# Reshaping a nanobody against a bacterial NIPSNAP protein

The target was a bacterial NIPSNAP family protein, or possibly one domain of it: MIVEERVYTTVAGGVPRYLDAWNRLGRDVQIEHLGAPLGVFSCDVGDLNTLTFLWPYTSAGERADRRARLMNDPRFSAFRGAVRDLLVSQRNRILLPVQPLSEGNI

The starting binder was this nanobody: QVQLQESGGGLVQAGGSLRLSCAASGSTSRFFEMGWYRQAPGKEREFVAAINIYGSAAYADSVKGRFTISRDNAKNTVYLQMNSLKPEDTAVYYCAVTRGDDDVNVYWGQGTQVTVSS

Folding the sequences together gives this model.
Amino acid sequence: MIVEERVYTTVAGGVPRYLDAWNRLGRDVQIEHLGAPLGVFSCDVGDLNTLTFLWPYTSAGERADRRARLMNDPRFSAFRGAVRDLLVSQRNRILLPVQPLSEGNI
Amino acid sequence: QVQLQESGGGLVQAGGSLRLSCAASGSTSRFFEMGWYRQAPGKEREFVAAINIYGSAAYADSVKGRFTISRDNAKNTVYLQMNSLKPEDTAVYYCAVTRGDDDVNVYWGQGTQVTVSS
Repeated sequence: MIVEERVYTTVAGGVPRYLDAWNRLGRDVQIEHLGAPLGVFSCDVGDLNTLTFLWPYTSAGERADRRARLMNDPRFSAFRGAVRDLLVSQRNRILLPVQPLSEGNI
Repeated sequence: QVQLQESGGGLVQAGGSLRLSCAASGSTSRFFEMGWYRQAPGKEREFVAAINIYGSAAYADSVKGRFTISRDNAKNTVYLQMNSLKPEDTAVYYCAVTRGDDDVNVYWGQGTQVTVSS
């Protein structure tokens, strides 16, 4: 399993606006193609005006295939268009799960 | 350096047609997505249409069935055919282009005025 972390920095006050558009236009199409995220987070302390999405995949090949389908869906293009003016920067990482120190009982 | 040149704006009567063009130039040979946004006075800029490098197009609900987006990859040019124009389509129309799957690095044109009189 790999996890893609996608971190978006918005304009001031942009996080609630991004989430509103996401729930209306982006959430369903992203879940349809990518599956459910492990989590979606806003920042309470630190780098304010940020959103973090955690997307699990079985492999880099699966990620490539699922993202290609998503990026080719007009509903996602419409969502991206709707939020484009809210976004300032983006940082992405591919993360690997760390095995627990004790199996099953932590 | 990416540069965008919009053309085709102007004054037209309601029910008329206009065709906008935007030629993109710079260090990149291709743009993943090309599109159009518009801004009426006193309003936020809004999405109109986009088309990706594979030819998949998306439209705002307010323009579906009236506007058609197309692109010429050899010329790095995007077109917006605007039919059945209404006074509420009056705005400055901006070309926008992106590379790859990056949601943030958007290059904007200077805009072209479209005015639809009743």

The site spanned a helical surface, including the target's Met71, Asn72, Arg80 and Arg84, and a strand carrying Val88 to Asn92. The nanobody's CDR1, CDR2 and framework mainly faced the helical part, while CDR3 reached across to the strand. Residues are numbered sequentially along each chain, not by an antibody scheme.

Nothing here was measured: every structure and every effect on binding is a prediction. Each variant was built on the best design up to that point, called the parent sequence.

## V104A

The prediction for V104A, in CDR3, was a large gain in binding. Valine had lain against the target's Leu87, Val88, Ser89 and Gln90, whereas alanine touched only Ser89. The smaller side chain may have let the loop settle against the strand: the binder's Asp101 gained a backbone hydrogen bond to Asn92 and Asp102 reached Gln90, although contacts with Met71 and Arg80 were lost. This variant became the parent sequence.

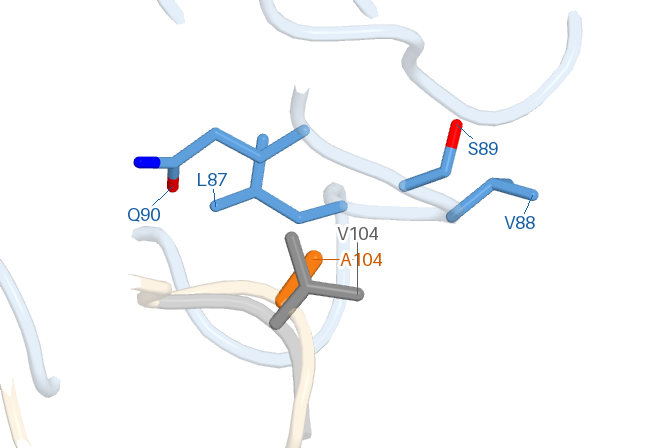
V104A beside the target's Leu87 to Gln90, with the old side chain gray, the new one orange and target residues blue. Throughout, dashed lines are the polar contacts of just the one model drawn; the text counts only contacts that most of the models share.

## E33Q and D102L

Carrying E33Q and D102L, the binder was predicted to bind far more weakly than the parent sequence. Glu33 in CDR1 had hydrogen-bonded to the target's Ser77 and formed salt bridges with Arg80 and Arg84, while Asp102 had rested against Gln90. The variant could not be placed reliably. Glutamine cannot form salt bridges, a plausible cause, though the leucine may also have contributed.

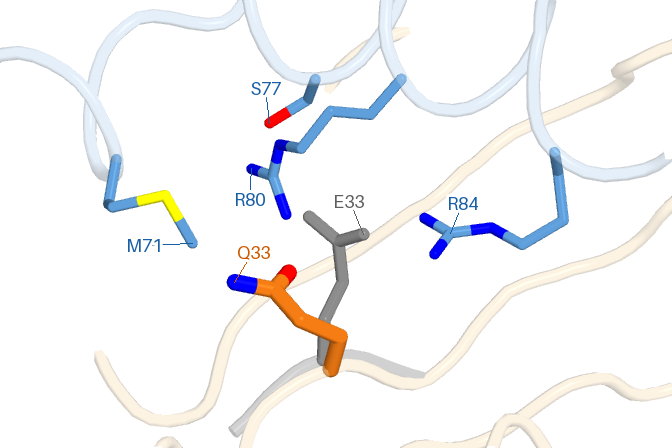
E33Q, laid onto the earlier design's pose, near the target's Ser77, Arg80 and Arg84.

## D102I and D103V

Compared with the parent sequence, D102I with D103V showed a large loss of predicted affinity. Both CDR3 aspartates had contacted the target's Gln90, and the backbone of Asp103 also hydrogen-bonded to Arg84. No dependable binding pose emerged. Two branched, hydrophobic side chains may have been a poor match for these polar surroundings.

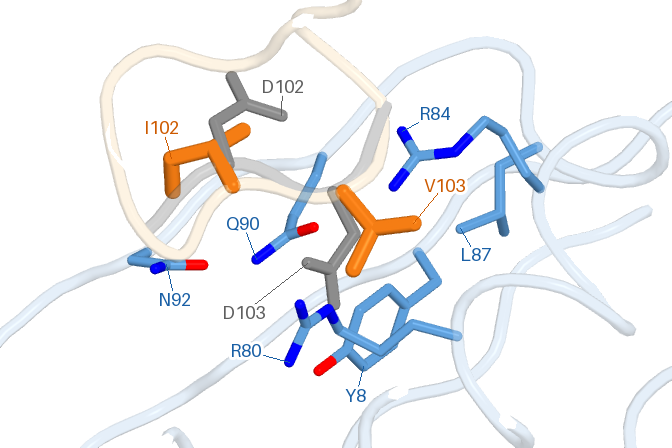
D102I and D103V near the target's Arg80, Arg84 and Gln90.

## T98D and D102N

For T98D with D102N, the computed result was a gain. Thr98 in CDR3 had only grazed the target's Arg84, but aspartate formed salt bridges with both Arg80 and Arg84. Asn102 kept its contact with Gln90 and added a hydrogen bond to that residue's backbone, and the binder's Asp103 regained a salt bridge with Arg80. Either replacement could have helped, and both were carried forward.

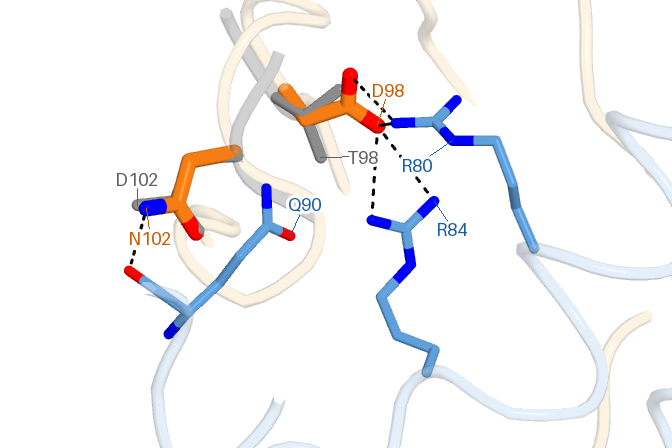
T98D and D102N with the target's Arg80, Arg84 and Gln90.

## S56E and A104L

With S56E and A104L, the modelled interaction was far weaker than the parent's. Ser56 in CDR2 had hydrogen-bonded to the backbone of the target's Asn72, whereas glutamate lay against Pro74. Leu104 spread across Leu87 to Gln90, as valine once had, and the binder's Asn102 lost its hold on Gln90. Renewed bulk may have displaced CDR3, though the glutamate's effect could not be separated.

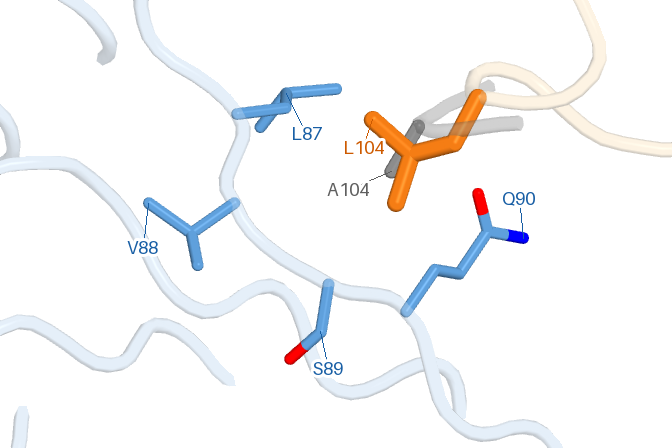
A104L beside the target's Leu87, Val88, Ser89 and Gln90.

## S56I and D101F

Relative to the parent sequence, S56I with D101F lost much of its predicted affinity. Isoleucine removed the hydroxyl that had bonded to the target's Asn72, and phenylalanine put a large ring where Asp101 had only brushed Gln90 and Asn92. The binding geometry was too uncertain to show which mattered more.

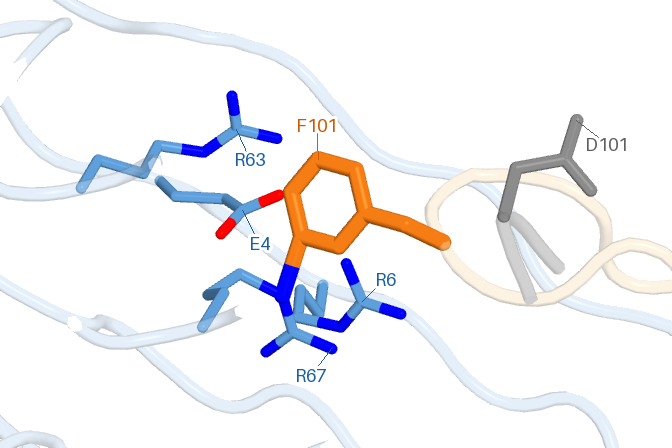
D101F near the target's Glu4, Arg6, Arg63 and Arg67.

## D98G and D101E

The verdict on D98G with D101E was a loss of predicted binding. Glycine gave up the salt bridges to the target's Arg80 and Arg84. The longer Glu101 formed new ones with Arg6 and Arg63 and added backbone hydrogen bonds, but also approached the like-charged Glu4. Those gains apparently did not offset the repulsion, the missing aspartate, or both.

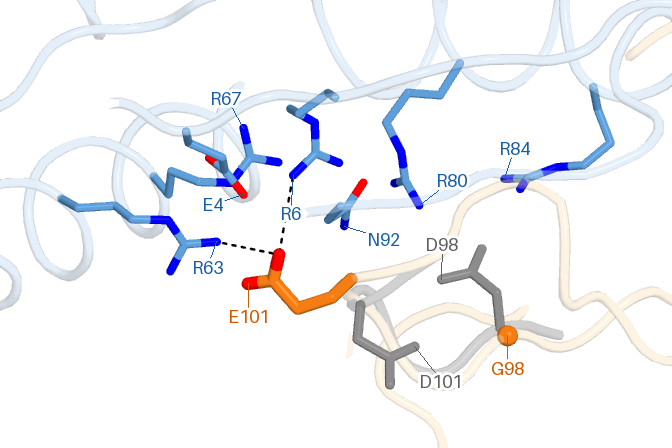
D98G and D101E with the target's Glu4, Arg6, Arg63, Arg80 and Arg84.

## F32L and V106Y

Carrying F32L and V106Y, the binder was expected to hold the target far more weakly than its parent did. Phe32 in CDR1 had rested on the target's Met71, and Val106 in CDR3 on Arg84. Shrinking one and enlarging the other may have disturbed both fits, but the model found no trustworthy arrangement to confirm this.

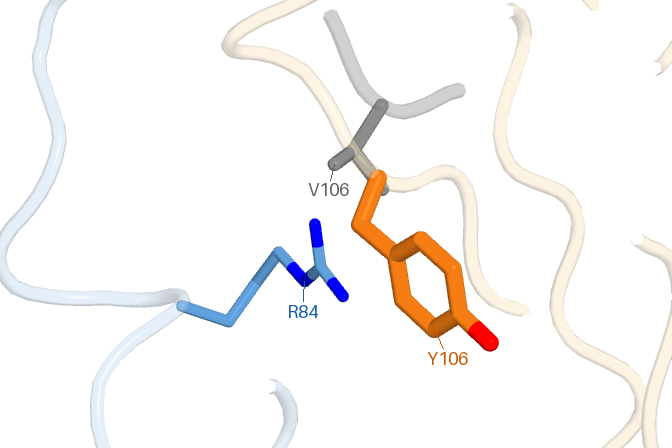
V106Y beside the target's Arg84.

## Y54D and A58S

Against the parent sequence, Y54D with A58S showed a steep drop in computed affinity. In CDR2, Tyr54 had hardly reached the target's Asn72, while Ala58 sat against Pro74 and Ser77. The variant's placement was uncertain. A hydroxyl may suit the spot beside proline less well than a plain methyl, but the new negative charge could also have been responsible.

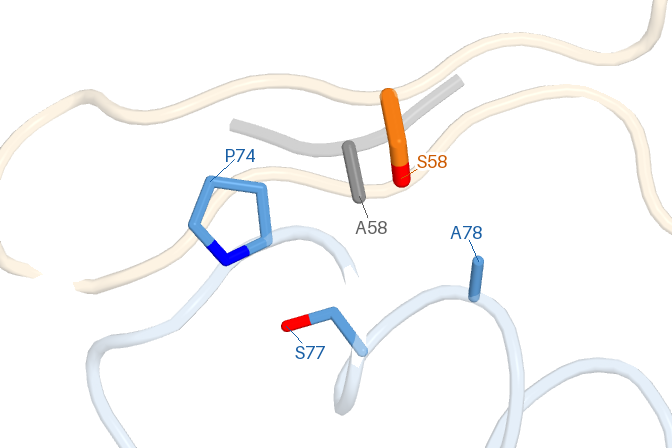
A58S near the target's Pro74, Ser77 and Ala78.

## N102T and A104L

The forecast for N102T with A104L was a large loss. Thr102 still touched the target's Gln90, but lacked asparagine's hydrogen bond to it and instead bonded to Arg80 through its own backbone. Leu104 reached Leu87 and Gln90 as well as Ser89. Again leucine accompanied an altered CDR3 fit, consistent with limited room, though it was not tested alone.

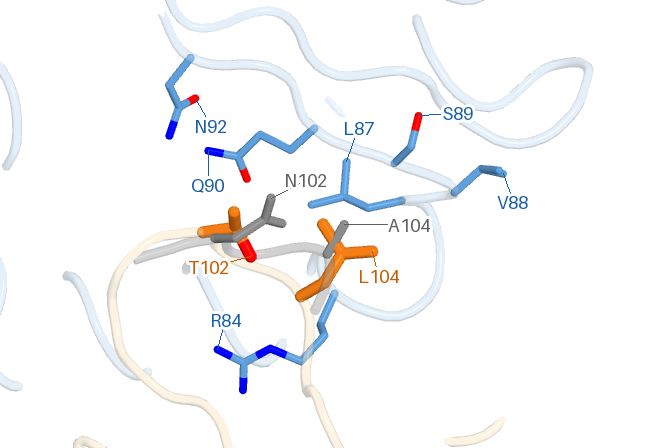
N102T and A104L with the target's Arg84 and Leu87 to Gln90.

## F32Y

With F32Y alone, the predicted interaction was far weaker than the parent's. Tyrosine kept the contact with the target's Met71 and even hydrogen-bonded to its backbone, but the binder's Asp103 lost its backbone hydrogen bond to Arg84. Accommodating the hydroxyl may have shifted the binder, although the contacts do not fully explain so large an effect.

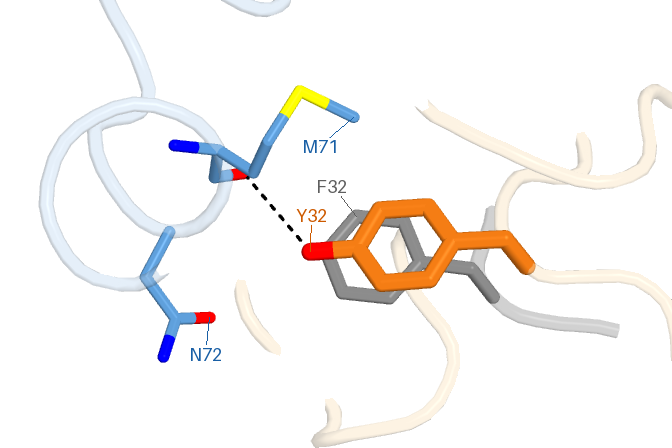
F32Y beside the target's Met71 and Asn72.

## F32D and D103S

Compared with the parent sequence, F32D with D103S suffered a large loss of modelled affinity. Aspartate abandoned the ring's contact with the target's Met71. Ser103 traded the Arg80 salt bridge for a hydrogen bond and lost the backbone bond to Arg84. The binder's Asp101 paired with Arg6 but neared Glu4. Both the hydrophobic contact and the charge pairing were plausibly missed.

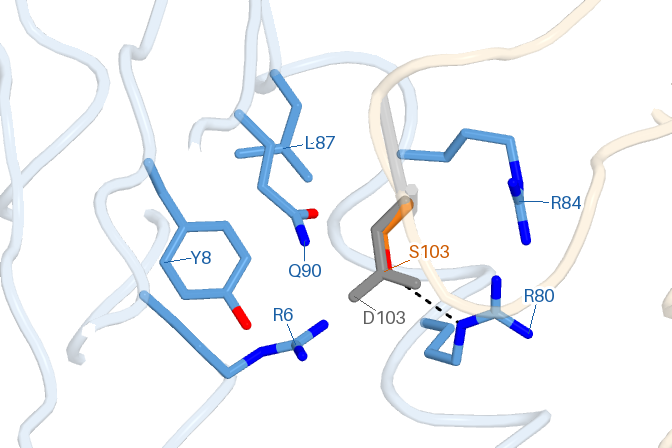
D103S near the target's Arg80, Arg84 and Gln90.

## F32L and N102R

For F32L with N102R, the prediction was a large loss. The replacements removed the ring against the target's Met71 and the amide bonded to Gln90, and no reliable complex emerged. A long, positive side chain may be unwelcome so near the target's arginines.

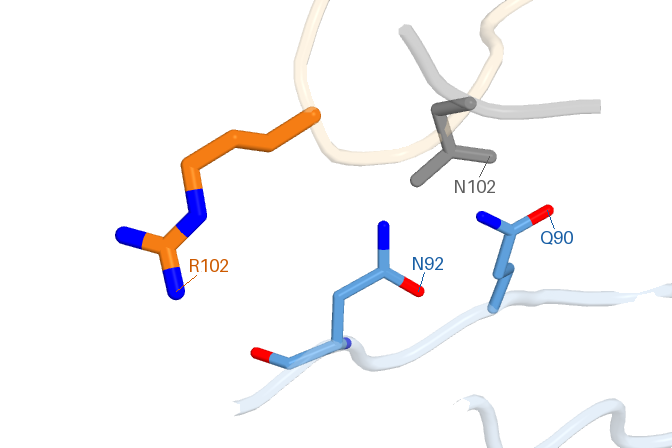
N102R, laid onto the earlier design's pose, near the target's Gln90 and Asn92.

## F32L

Carrying only F32L, the binder was predicted to bind more weakly than the parent sequence. Leucine still touched the target's Met71, but presumably less snugly than a flat aromatic ring. The loss was milder than in the two pairs containing F32L, suggesting that V106Y and N102R had each added a cost.

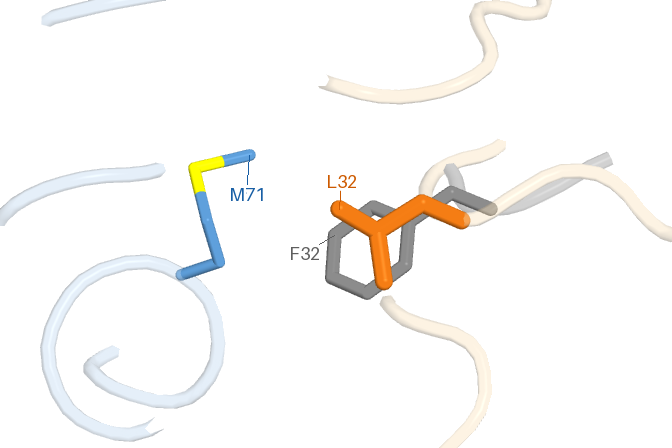
F32L against the target's Met71.

## R30I

Relative to the parent sequence, R30I lost predicted affinity. Neither arginine nor isoleucine at this CDR1 position made lasting contact with the target, so the contacts do not explain the result.

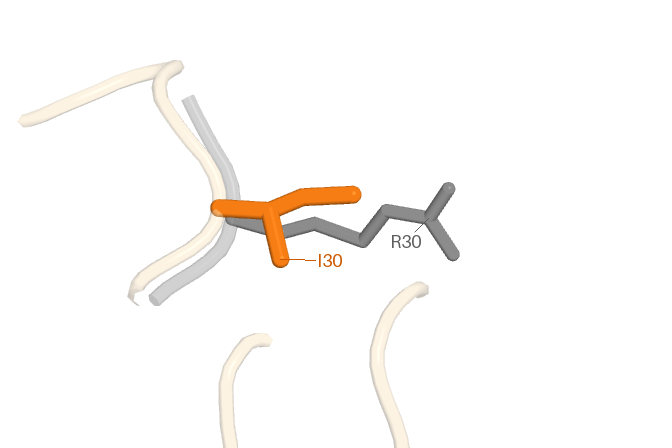
R30I, with no target residue close enough to be drawn.

## A58V and D98M

The computed outcome for A58V with D98M was a large loss. Valine added bulk where alanine had met the target's Pro74 and Ser77, and methionine removed the charge that had paired with Arg80 and Arg84. With the pose unresolved, crowding and lost salt bridges both remained possible causes.

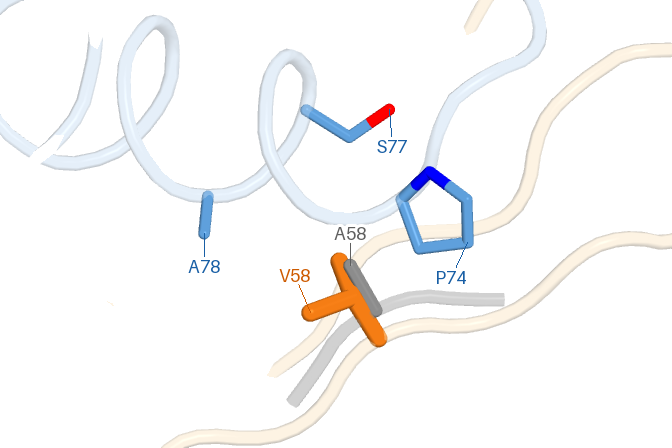
A58V near the target's Pro74, Ser77 and Ala78.

## F32N and E33S

With F32N and E33S, the modelled interaction was far weaker than the parent's. CDR1 lost both its ring against the target's Met71 and its carboxylate between Arg80 and Arg84. The variant found no convincing placement, as might be expected when small, neutral, polar residues replace two neighboring anchors.

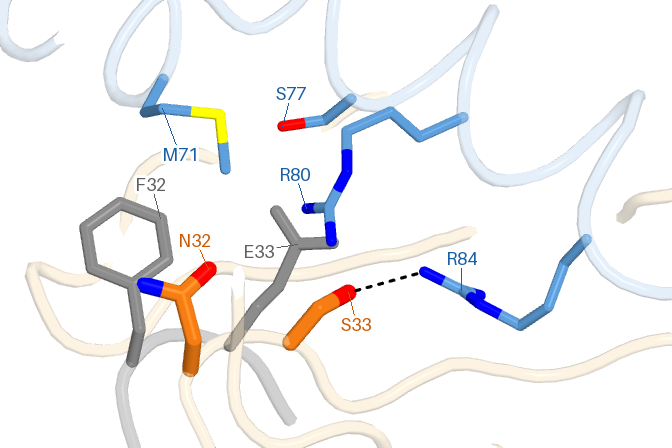
F32N and E33S near the target's Met71, Ser77, Arg80 and Arg84.

## Y54K and S56G

Compared with the parent sequence, Y54K with S56G showed a gain in predicted affinity. Lys54 lay against the target's Asn72, which tyrosine had only skimmed. Gly56 gave up serine's hydrogen bond to the Asn72 backbone and lightly touched Pro74, while the binder's Asn52 switched from that asparagine's side chain to its backbone. Glycine may have let CDR2 resettle, but neither replacement was isolated. Both were kept.

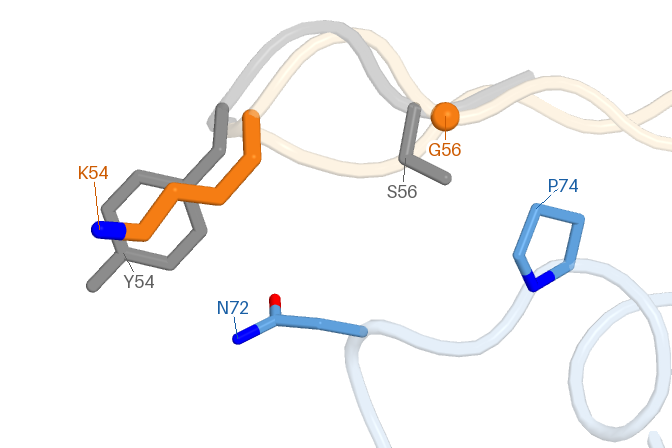
Y54K and S56G with the target's Asn72 and Pro74.

## The resulting design

The best design overall combined Y54K, S56G, T98D, D102N and V104A. It was predicted to bind far better than the starting nanobody, with a confidently modelled interface.

Its sequence was: QVQLQESGGGLVQAGGSLRLSCAASGSTSRFFEMGWYRQAPGKEREFVAAINIKGGAAYADSVKGRFTISRDNAKNTVYLQMNSLKPEDTAVYYCAVDRGDNDANVYWGQGTQVTVSS

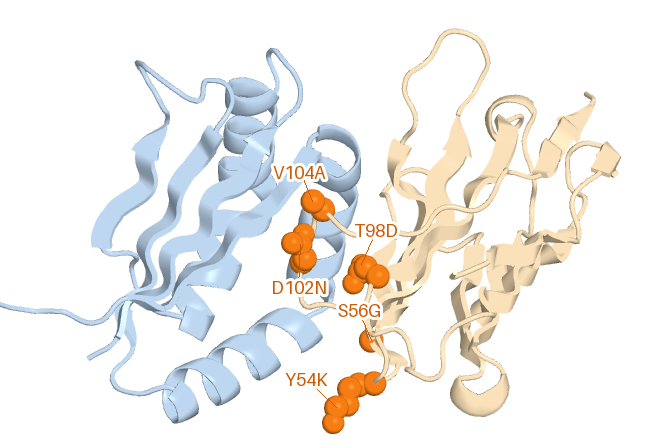
The whole final complex, with the target pale blue, the binder pale orange and side chains that differ from the start as orange spheres.

## What this target wants from a binder

The predictions favored acidic side chains around the target's Arg80 and Arg84, supplied by the binder's Glu33, Asp98 and Asp103. Every variant that removed one fared worse, though always alongside another replacement. The binder's Tyr37, Val106 and Trp108 also surrounded Arg84. Framework Phe47 covered Ala78 and Gly81, while Glu44 and Arg45 paired with the target's Arg17 and Asp85; these framework positions were never varied.

The clearest predicted preferences came from single replacements. Phenylalanine at binder position 32 suited the target's Met71 better than leucine or tyrosine, and alanine at 104 suited the strand far better than valine. Arg30 was worth keeping despite making no steady contact. Paired replacements more tentatively favored asparagine at 102 for the Gln90 backbone, alanine at 58 beside Pro74, and lysine at 54 with glycine at 56 near Asn72.

The predictions argued against neutralizing the acidic cluster, adding bulk at 58, 104 or 106, and placing hydrophobic or positive side chains at 102. Extra contacts alone were a poor guide, since several variants gained them and still lost predicted affinity.